Mutational analysis of a minibinder against tetratricopeptide repeat domain 32

The surface of tetratricopeptide repeat domain 32 covered by the binder was made up of several helices and the short loops between them, where aromatic and aliphatic side chains lay among charged ones. The binder, a 63-residue helical protein, faced this mammalian target with its second and third helices and the loop joining them. Nothing was measured in the laboratory, and all structures and effects described here were computed.

Target sequence: MEGRQEQERQKTLALAQARFQKGEYIEAEALYSAYIRQCACAAAVGTSPRSKCSPKDLATAYNNRGQIKYFRVDFDDAMDDYTSAIQVQPNFEVPYYNRGLILYRLGYFDEALEDFKKVLDLNPGFHDATLSSKQTILDKEEKQRRNPKKKSLKNLT

Starting binder sequence: MTQEEEIEELKKELAELAKNYKLSEKTERIVDFLLNTDLPESSDGAQLWLKSMRREIQKIRKQ

Structure prediction before any mutation:
């Protein structure tokens, strides 16, 4: 029973990945959601290591579902999925980068820089995080130039 | 009307609403992203963007 259920979960994930690579995002999202539900169900009833989903596979499912939500500009829902991927696998750098991008687009520059720093701590060769950090610093400085009263108040303390 | 034509029509409506309504900073940033970023390169991408632009238009009109 558990071995067959593991095979079914792995088939669901493989189908989700194939649909995602083809740009069939509506179906990929449904399949990632099904995989995540199957993982939650297996954790609740299973006691063996084979009944658990791999943390890396589960984090991948959350991250990729988050990217689909990002493509439809559902930024809050996408951030929830990226945060779930981080909680499941904290040393997987990709969801930190993706959450950092949303934080940058929403104007939360310090928070975005924290996420980009974590990406580079985990994978120093992640060149897009270096570029995005530089752009975030430029935009933060531009925002401060447009609102010098805010900078003056900070200097008083 | 093609999906691309509908997207361009919704972009025009969204840009006009952004000129005429006071938007929160978050909504302004989402609208700027929709107006200035290219679609994902798939047919589902166009469908997702139509849904997103309709959602933002409705949200602005109801504020």
């Amino acid at each position: 029973m558990e071995g067959r259920q593991e095979q079914e979960r792995q088939k669901t994930l493989a189908l989700a990945q194939a649909r995602f690579q083809k740009g069939e995002y509506i179906e990929a999202e449904a399949l990632y959601s099904a995989y995540i539900r199957q993982c939650a169900c297996a954790a609740a009833v299973g006691t063996s290591p084979r009944s658990k989903c791999s943390p890396k596979d589960l984090a991948t499912a959350y991250n990729n579902r988050g990217q689909i939500k990002y493509f439809r500009v559902d930024f809050d829902d996408a951030m929830d999925d990226y945060t779930s991927a981080i909680q499941v696998q904290p040393n997987f750098e990709v969801p930190y980068y993706n959450r950092g991008l949303i934080l940058y687009r929403l104007g939360y520059f310090d928070e975005a820089l924290e996420d980009f720093k974590k990406v580079l701590d985990l994978n120093p060769g992640f060149h897009d995080a270096t570029l995005s950090s530089k752009q975030t610093i430029l935009d933060k400085e531009e925002k401060q130039r447009r609102n010098p009263k805010k900078k003056s108040l900070k200097n008083l303390t | 009307m093609t999906q691309e034509e509908e997207i361009e029509e919704l972009k025009k409506e969204l840009a006009e609403l952004a000129k005429n309504y006071k938007l929160s900073e978050k909504t302004e940033r989402i609208v700027d992203f929709l107006l200035n970023t290219d679609l994902p390169e798939s047919s589902d991408g166009a469908q997702l963007w139509l849904k997103s632009m309709r959602r933002e238009i409705q949200k602005i009109r109801k504020q």

Each design was made from, and compared with, the best one obtained up to that point, termed the reference.

The first design mutated serine 52, in the binder's third helix, to glycine, and predicted binding was greatly improved. Ser52 had formed a hydrogen bond with the backbone of target Arg72, a residue that glycine only grazed. Its neighbours, however, gained contacts: binder Leu48 with target Phe71, and binder Lys51 with target Arg72, whose backbone now accepted a hydrogen bond from binder Arg55. Removing the side chain probably let the helix settle closer to the target. This design became the reference.

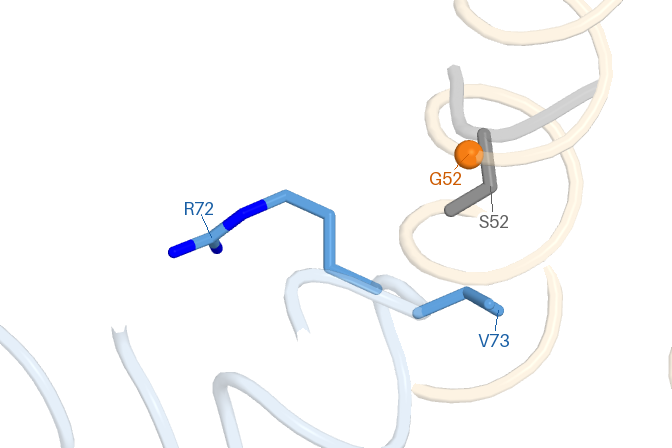
Serine 52 to glycine beside target Arg72 and Val73, with the old side chain in gray, the new in orange and target residues in blue. Throughout, dashed lines are the polar contacts of just the one model drawn; the text counts only contacts that most of the models share.

Mutating leucine 48, one turn earlier in that helix, to phenylalanine had a strongly negative predicted effect. Leu48 had rested against target Tyr25, Phe71 and Arg72, whereas the mutant could not be placed on the target with confidence. The rigid ring may have been too large for the space among these residues. Leucine was retained.

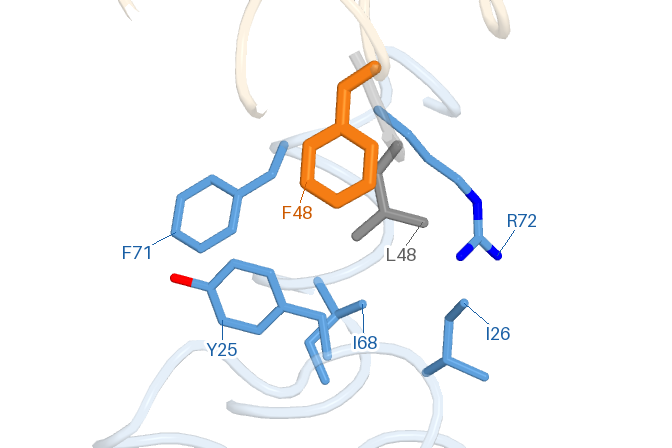
Leucine 48 to phenylalanine, with target Tyr25, Phe71 and Arg72.

The next design combined leucine 48 to valine with arginine 55 to glutamine, further along the third helix, and was predicted to impair binding severely. Valine still touched target Phe71 and Arg72 but no longer reached Tyr25, which also lost contact with binder Asp44. Gln55 lacked the arginine's hydrogen bonds to the backbone of target Arg72 and Val73, and merely brushed Asp74. Either shorter side chain could have been responsible, and neither was kept.

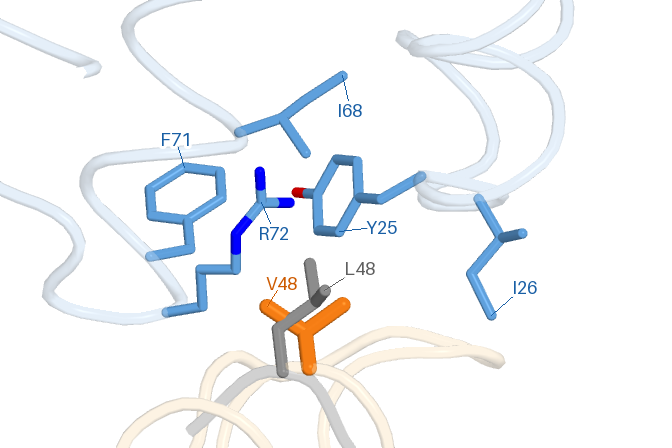
Leucine 48 to valine, with target Tyr25, Phe71 and Arg72.

Predicted binding was improved when lysine 26, in the second helix, was mutated to arginine. Both residues formed a salt bridge with target Asp76 and lay against Leu106, while binder Leu34 and Trp49 lost their packing with target Val73. These contacts did not explain the gain, although arginine's flat guanidinium group is generally well suited to pairing with a carboxylate. The reference now carried Arg26 and Gly52.

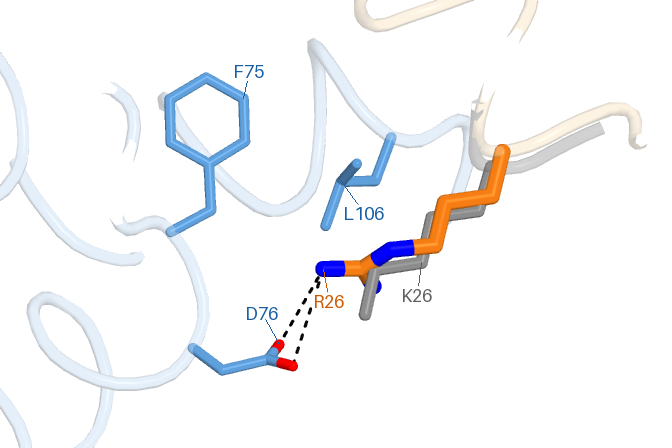
Lysine 26 to arginine, with target Phe75, Asp76 and Leu106.

Aspartate 44 to valine, near the start of the third helix, together with arginine 55 to asparagine, greatly reduced predicted binding. Asp44 had fitted against target Glu24, Tyr25 and Ile26, hydrogen bonding to the backbone of the latter two. Arg55 had supplied its backbone hydrogen bonds and a salt bridge to target Asp74. No reliable binding mode emerged for the mutant. Valine's side chain cannot hydrogen bond and asparagine is short and neutral, so both polar anchors were plausibly lost. The design was discarded.

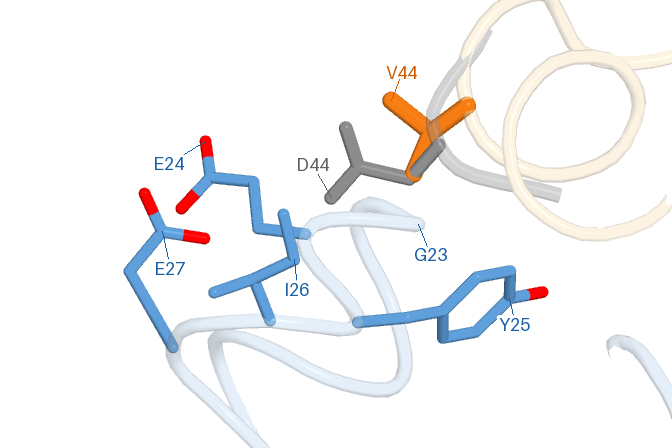
Aspartate 44 to valine, with target Glu24, Tyr25 and Ile26.

For phenylalanine 33 to tryptophan, in the second helix, the predicted effect was negative. Tryptophan met the same target residues as phenylalanine, namely Tyr70, Val73, Phe75 and Arg105, but Pro40 in the binder's loop came away from target Phe71. The larger ring found no new partners and may have fitted this largely hydrophobic patch less well. Phe33 remained in place.

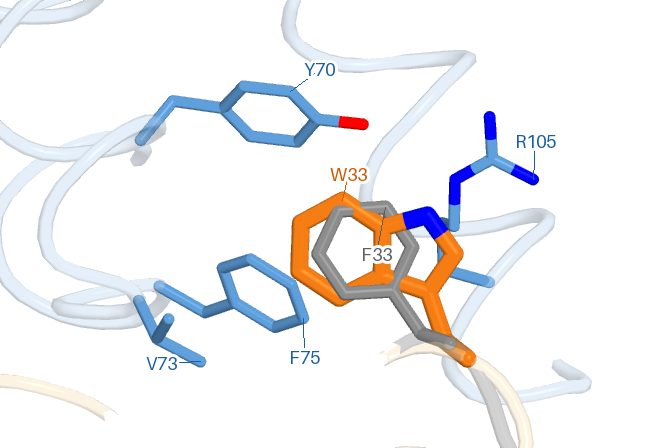
Phenylalanine 33 to tryptophan, with target Tyr70, Val73, Phe75 and Arg105.

Pairing aspartate 44 to tyrosine with glycine 52 to alanine was predicted to impair binding greatly. Tyr44 lost the aspartate's backbone hydrogen bonds and only skimmed target Tyr25, while Ala52 packed against target Val73. The binder shifted, breaking the salt bridge between its Glu25 and target Lys143, and its Arg29 exchanged contact with target Arg105 for Tyr108. Added bulk at either position might have displaced the helix, and both mutations were dropped.

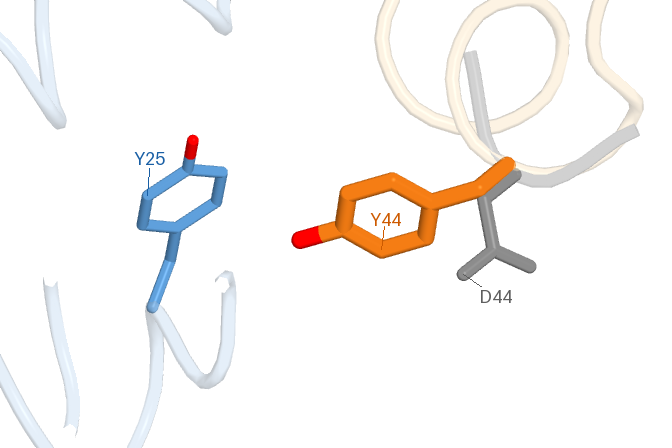
Aspartate 44 to tyrosine beside target Tyr25, with the old binder superimposed on the new pose.

With leucine 48 mutated to tryptophan, predicted binding was sharply reduced. In place of the leucine's fit against target Tyr25, Phe71 and Arg72, there was no dependable arrangement of the complex. As with phenylalanine, the likely cause was too little room for an aromatic ring, and the reference stood.

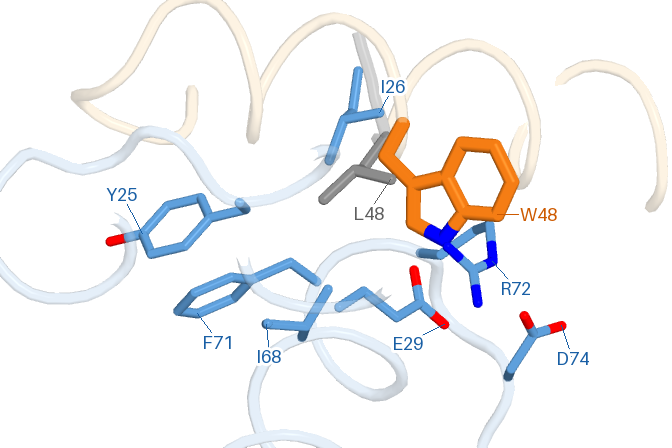
Leucine 48 to tryptophan, overlaid on the earlier design's pose, with target Tyr25, Phe71 and Arg72.

Arginine 26 to histidine, made alongside glutamine 47 to glutamate in the third helix, had a large negative predicted effect. His26 hydrogen bonded to target Asp76 and Tyr108, but gave up the salt bridge and the packing against Leu106. Glu47 lost the glutamine's faint contact with target Ile26. Binder Arg29 also rearranged, and binder Glu25 parted from target Lys143. A shorter, mostly neutral histidine seemed a poor substitute beside Asp76, though its effect could not be separated from that of the glutamate. Neither was carried forward.

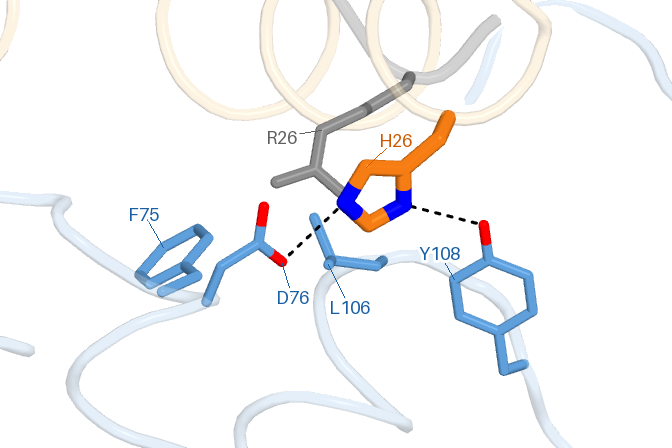
Arginine 26 to histidine, with target Asp76, Leu106 and Tyr108.

When aspartate 44 to tyrosine was combined with lysine 51 to alanine, also in the third helix, predicted binding was greatly reduced. Tyr44 again failed to replace the backbone hydrogen bonds, and Ala51 lost the lysine's contact with target Arg72. The binder moved, separating its Glu25 from target Lys143 and its Arg26 from target Leu106. The similar disruption in both Tyr44 designs pointed to the tyrosine, although it was never tested alone. This pair was also set aside.

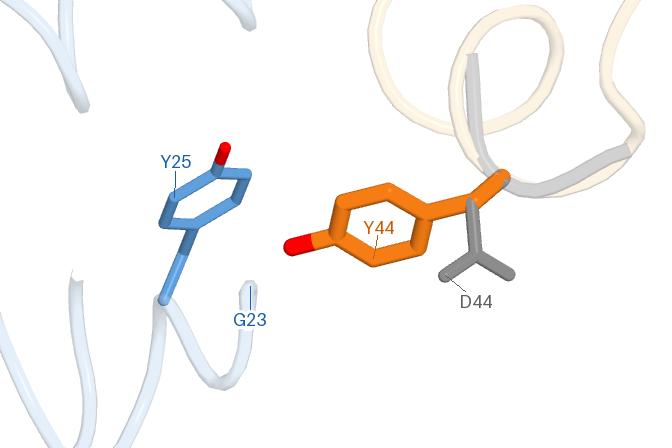
Aspartate 44 to tyrosine near target Gly23 and Tyr25, with the old binder superimposed on the new pose.

Arginine 29 to tyrosine, in the second helix, left predicted binding essentially unchanged. Tyrosine preserved the packing against target Arg105, Leu106 and Gly107, added Phe109, and removed a positive charge from the vicinity of target Lys143. These apparent advantages brought no net gain, suggesting that the site accepted either large side chain. Arg29 stayed in the reference.

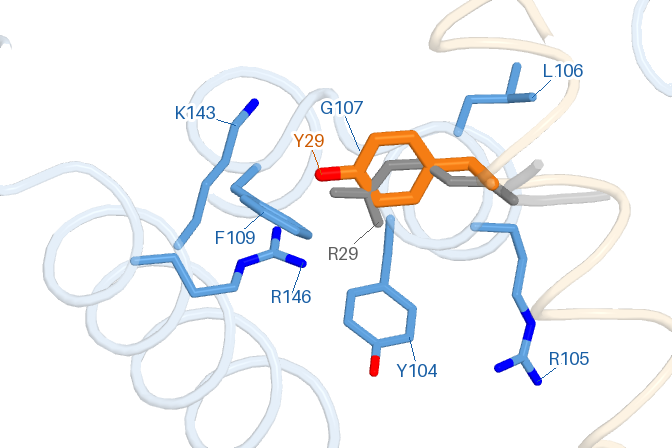
Arginine 29 to tyrosine, with target Arg105, Leu106, Gly107, Phe109 and Lys143.

The predicted effect of glutamine 47 to tyrosine was neutral. The ring lay against target Ile26, which glutamine had scarcely reached in the reference, but this probably peripheral contact seemed to count for little. The mutation was not adopted.

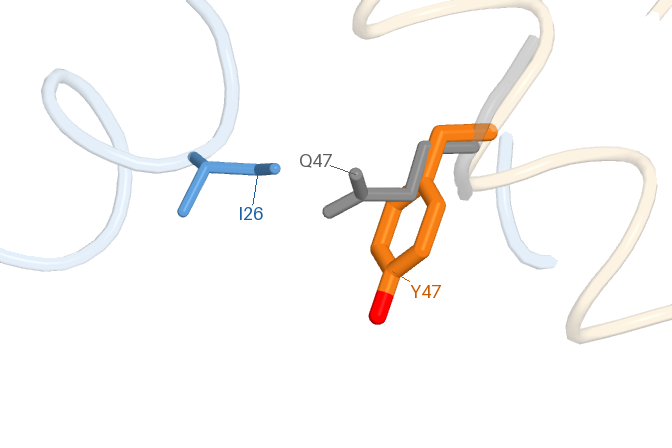
Glutamine 47 to tyrosine beside target Ile26.

Lysine 11 to leucine in the first helix, with tryptophan 49 to leucine in the third, was predicted to improve binding. Position 11 had no persistent target contact before or after. Trp49 had made a main-chain hydrogen bond with target Phe71, whereas Leu49 only lightly touched Phe71 and Val73. Binder Phe33 also lost contact with target Val73, and binder Pro40 with target Phe71. The interface thus offered no explanation, and better packing within the binder was only a possibility. Both mutations entered the reference, with no way to credit either alone.

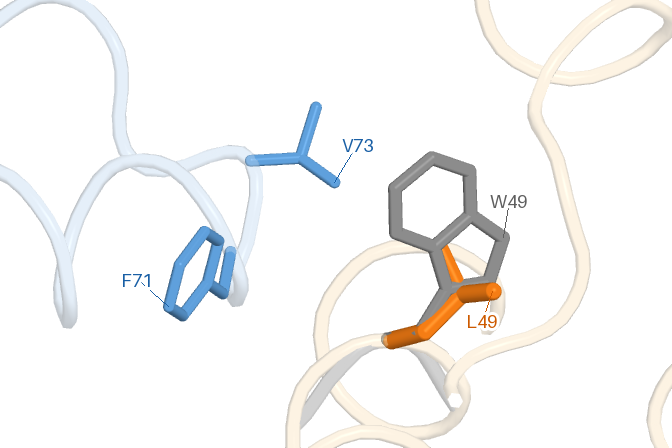
Tryptophan 49 to leucine, with target Phe71 and Val73.

Predicted binding was reduced by aspartate 44 to glutamine combined with leucine 48 to threonine. Gln44 kept the hydrogen bonds to the backbone of target Tyr25 and Ile26 and added one to Glu27, while Thr48 still met target Phe71 and Arg72. Neither packed against Tyr25, however, and binder Arg55 came near the like charge of target Arg72. Weaker packing on Tyr25 may have accounted for the loss, and the surviving hydrogen bonds for its being milder than in the other designs altered at position 44. The reference was kept.

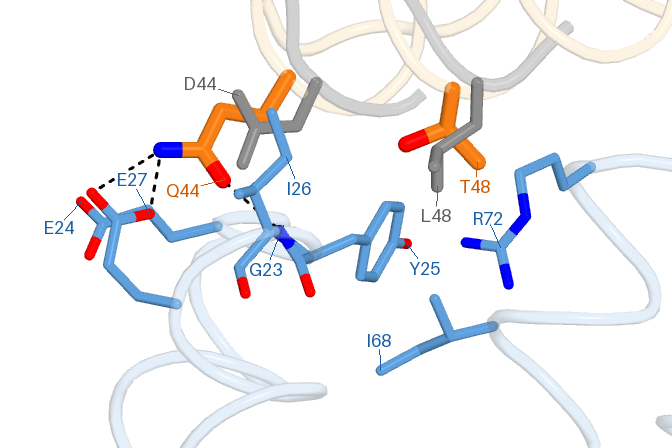
Aspartate 44 to glutamine and leucine 48 to threonine, with target Tyr25, Ile26, Glu27 and Arg72.

Mutating leucine 34, in the second helix, to methionine made no appreciable difference to predicted binding. The longer, flexible side chain packed against target Val73, which leucine had only grazed, and binder Phe33 regained contact there. Binder Arg55, meanwhile, lost its hydrogen bond to the backbone of target Arg72. The changes may have offset each other, and Leu34 was retained.

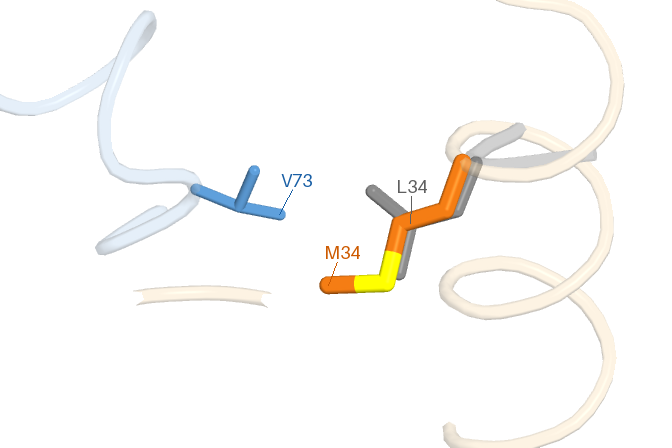
Leucine 34 to methionine beside target Val73.

Arginine 55 to glutamine, on its own, had a strongly negative predicted effect. Glutamine made no lasting target contact, forfeiting both the salt bridge to Asp74 and the hydrogen bonds to the backbone of Arg72 and Val73. The binder slid into a different position, in which its Arg26 paired with target Asp74 instead of Asp76 and its Glu25 left target Lys143. The reach and charge of arginine therefore appeared to hold the binder in register, and the mutation was rejected.

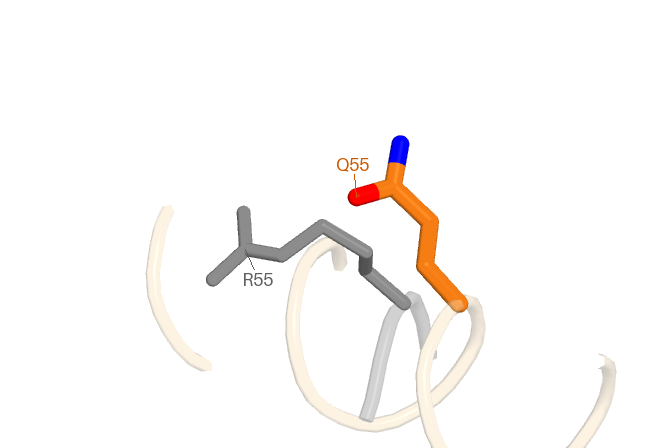
Arginine 55 to glutamine, with the old binder superimposed on the new pose and no target residue near enough to draw.

After mutation of lysine 51 to glutamate, predicted binding was about the same. Lysine had lain against target Arg72 despite their like charges, and glutamate formed a salt bridge with it. Such pairs often yield little when exposed to water, which may have been the case here. Lys51 was kept.

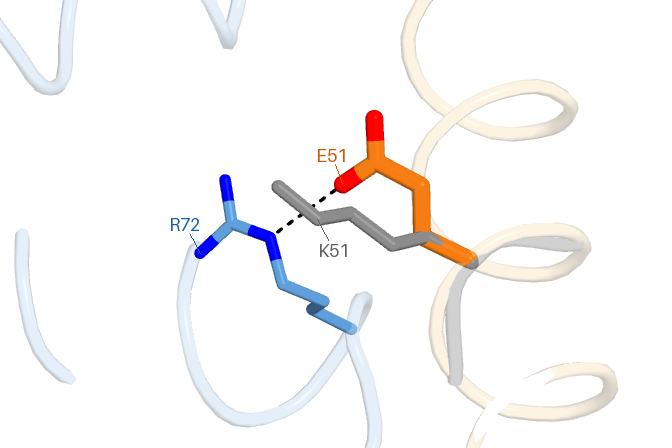
Lysine 51 to glutamate beside target Arg72.

The best design overall carried four mutations: lysine 11 to leucine, lysine 26 to arginine, tryptophan 49 to leucine and serine 52 to glycine. Its predicted binding was greatly improved over the starting binder, and its interface was modelled with confidence.

Final binder sequence: MTQEEEIEELLKELAELAKNYKLSERTERIVDFLLNTDLPESSDGAQLLLKGMRREIQKIRKQ

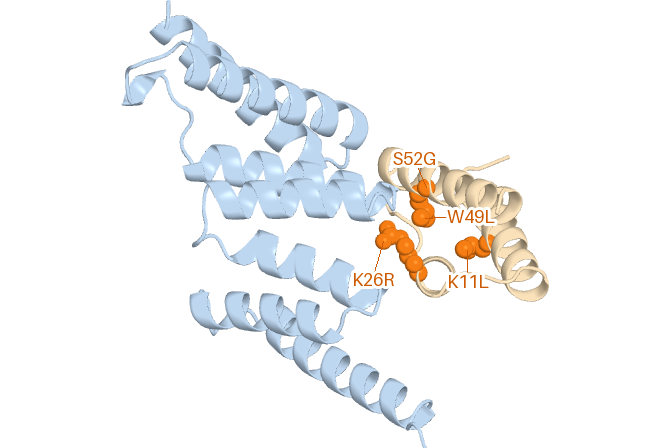
The final complex, with the target in pale blue, the binder in pale orange and side chains that differ from the start as orange spheres.

Taken together, the predictions favoured a binder whose third helix sat close against the target, with glycine at position 52 beside target Arg72 and Val73. They favoured arginine at 55, to engage the backbone of those residues and the charge of Asp74, and leucine at 48, to fit among target Tyr25, Phe71 and Arg72. Aspartate at 44 hydrogen bonded to the backbone of target Tyr25 and Ile26, and every design replacing it fared worse, though always with a second mutation. On the second helix, arginine was preferred at 26, facing target Asp76 and Leu106, and phenylalanine at 33, against target Tyr70, Phe75 and Arg105. Binder Glu25 and Ile30, never varied, added a salt bridge to target Lys143 and packing on Phe75 and Leu106. The leucines at 11 and 49 were favoured as a pair, while the single mutations at 29, 34, 47 and 51 were tolerated without benefit, despite added contacts. The predictions argued against aromatic rings at 48, a larger ring at 33 and shorter, neutral side chains at 55, and less directly against smaller residues at 48, histidine at 26, and valine or tyrosine at 44.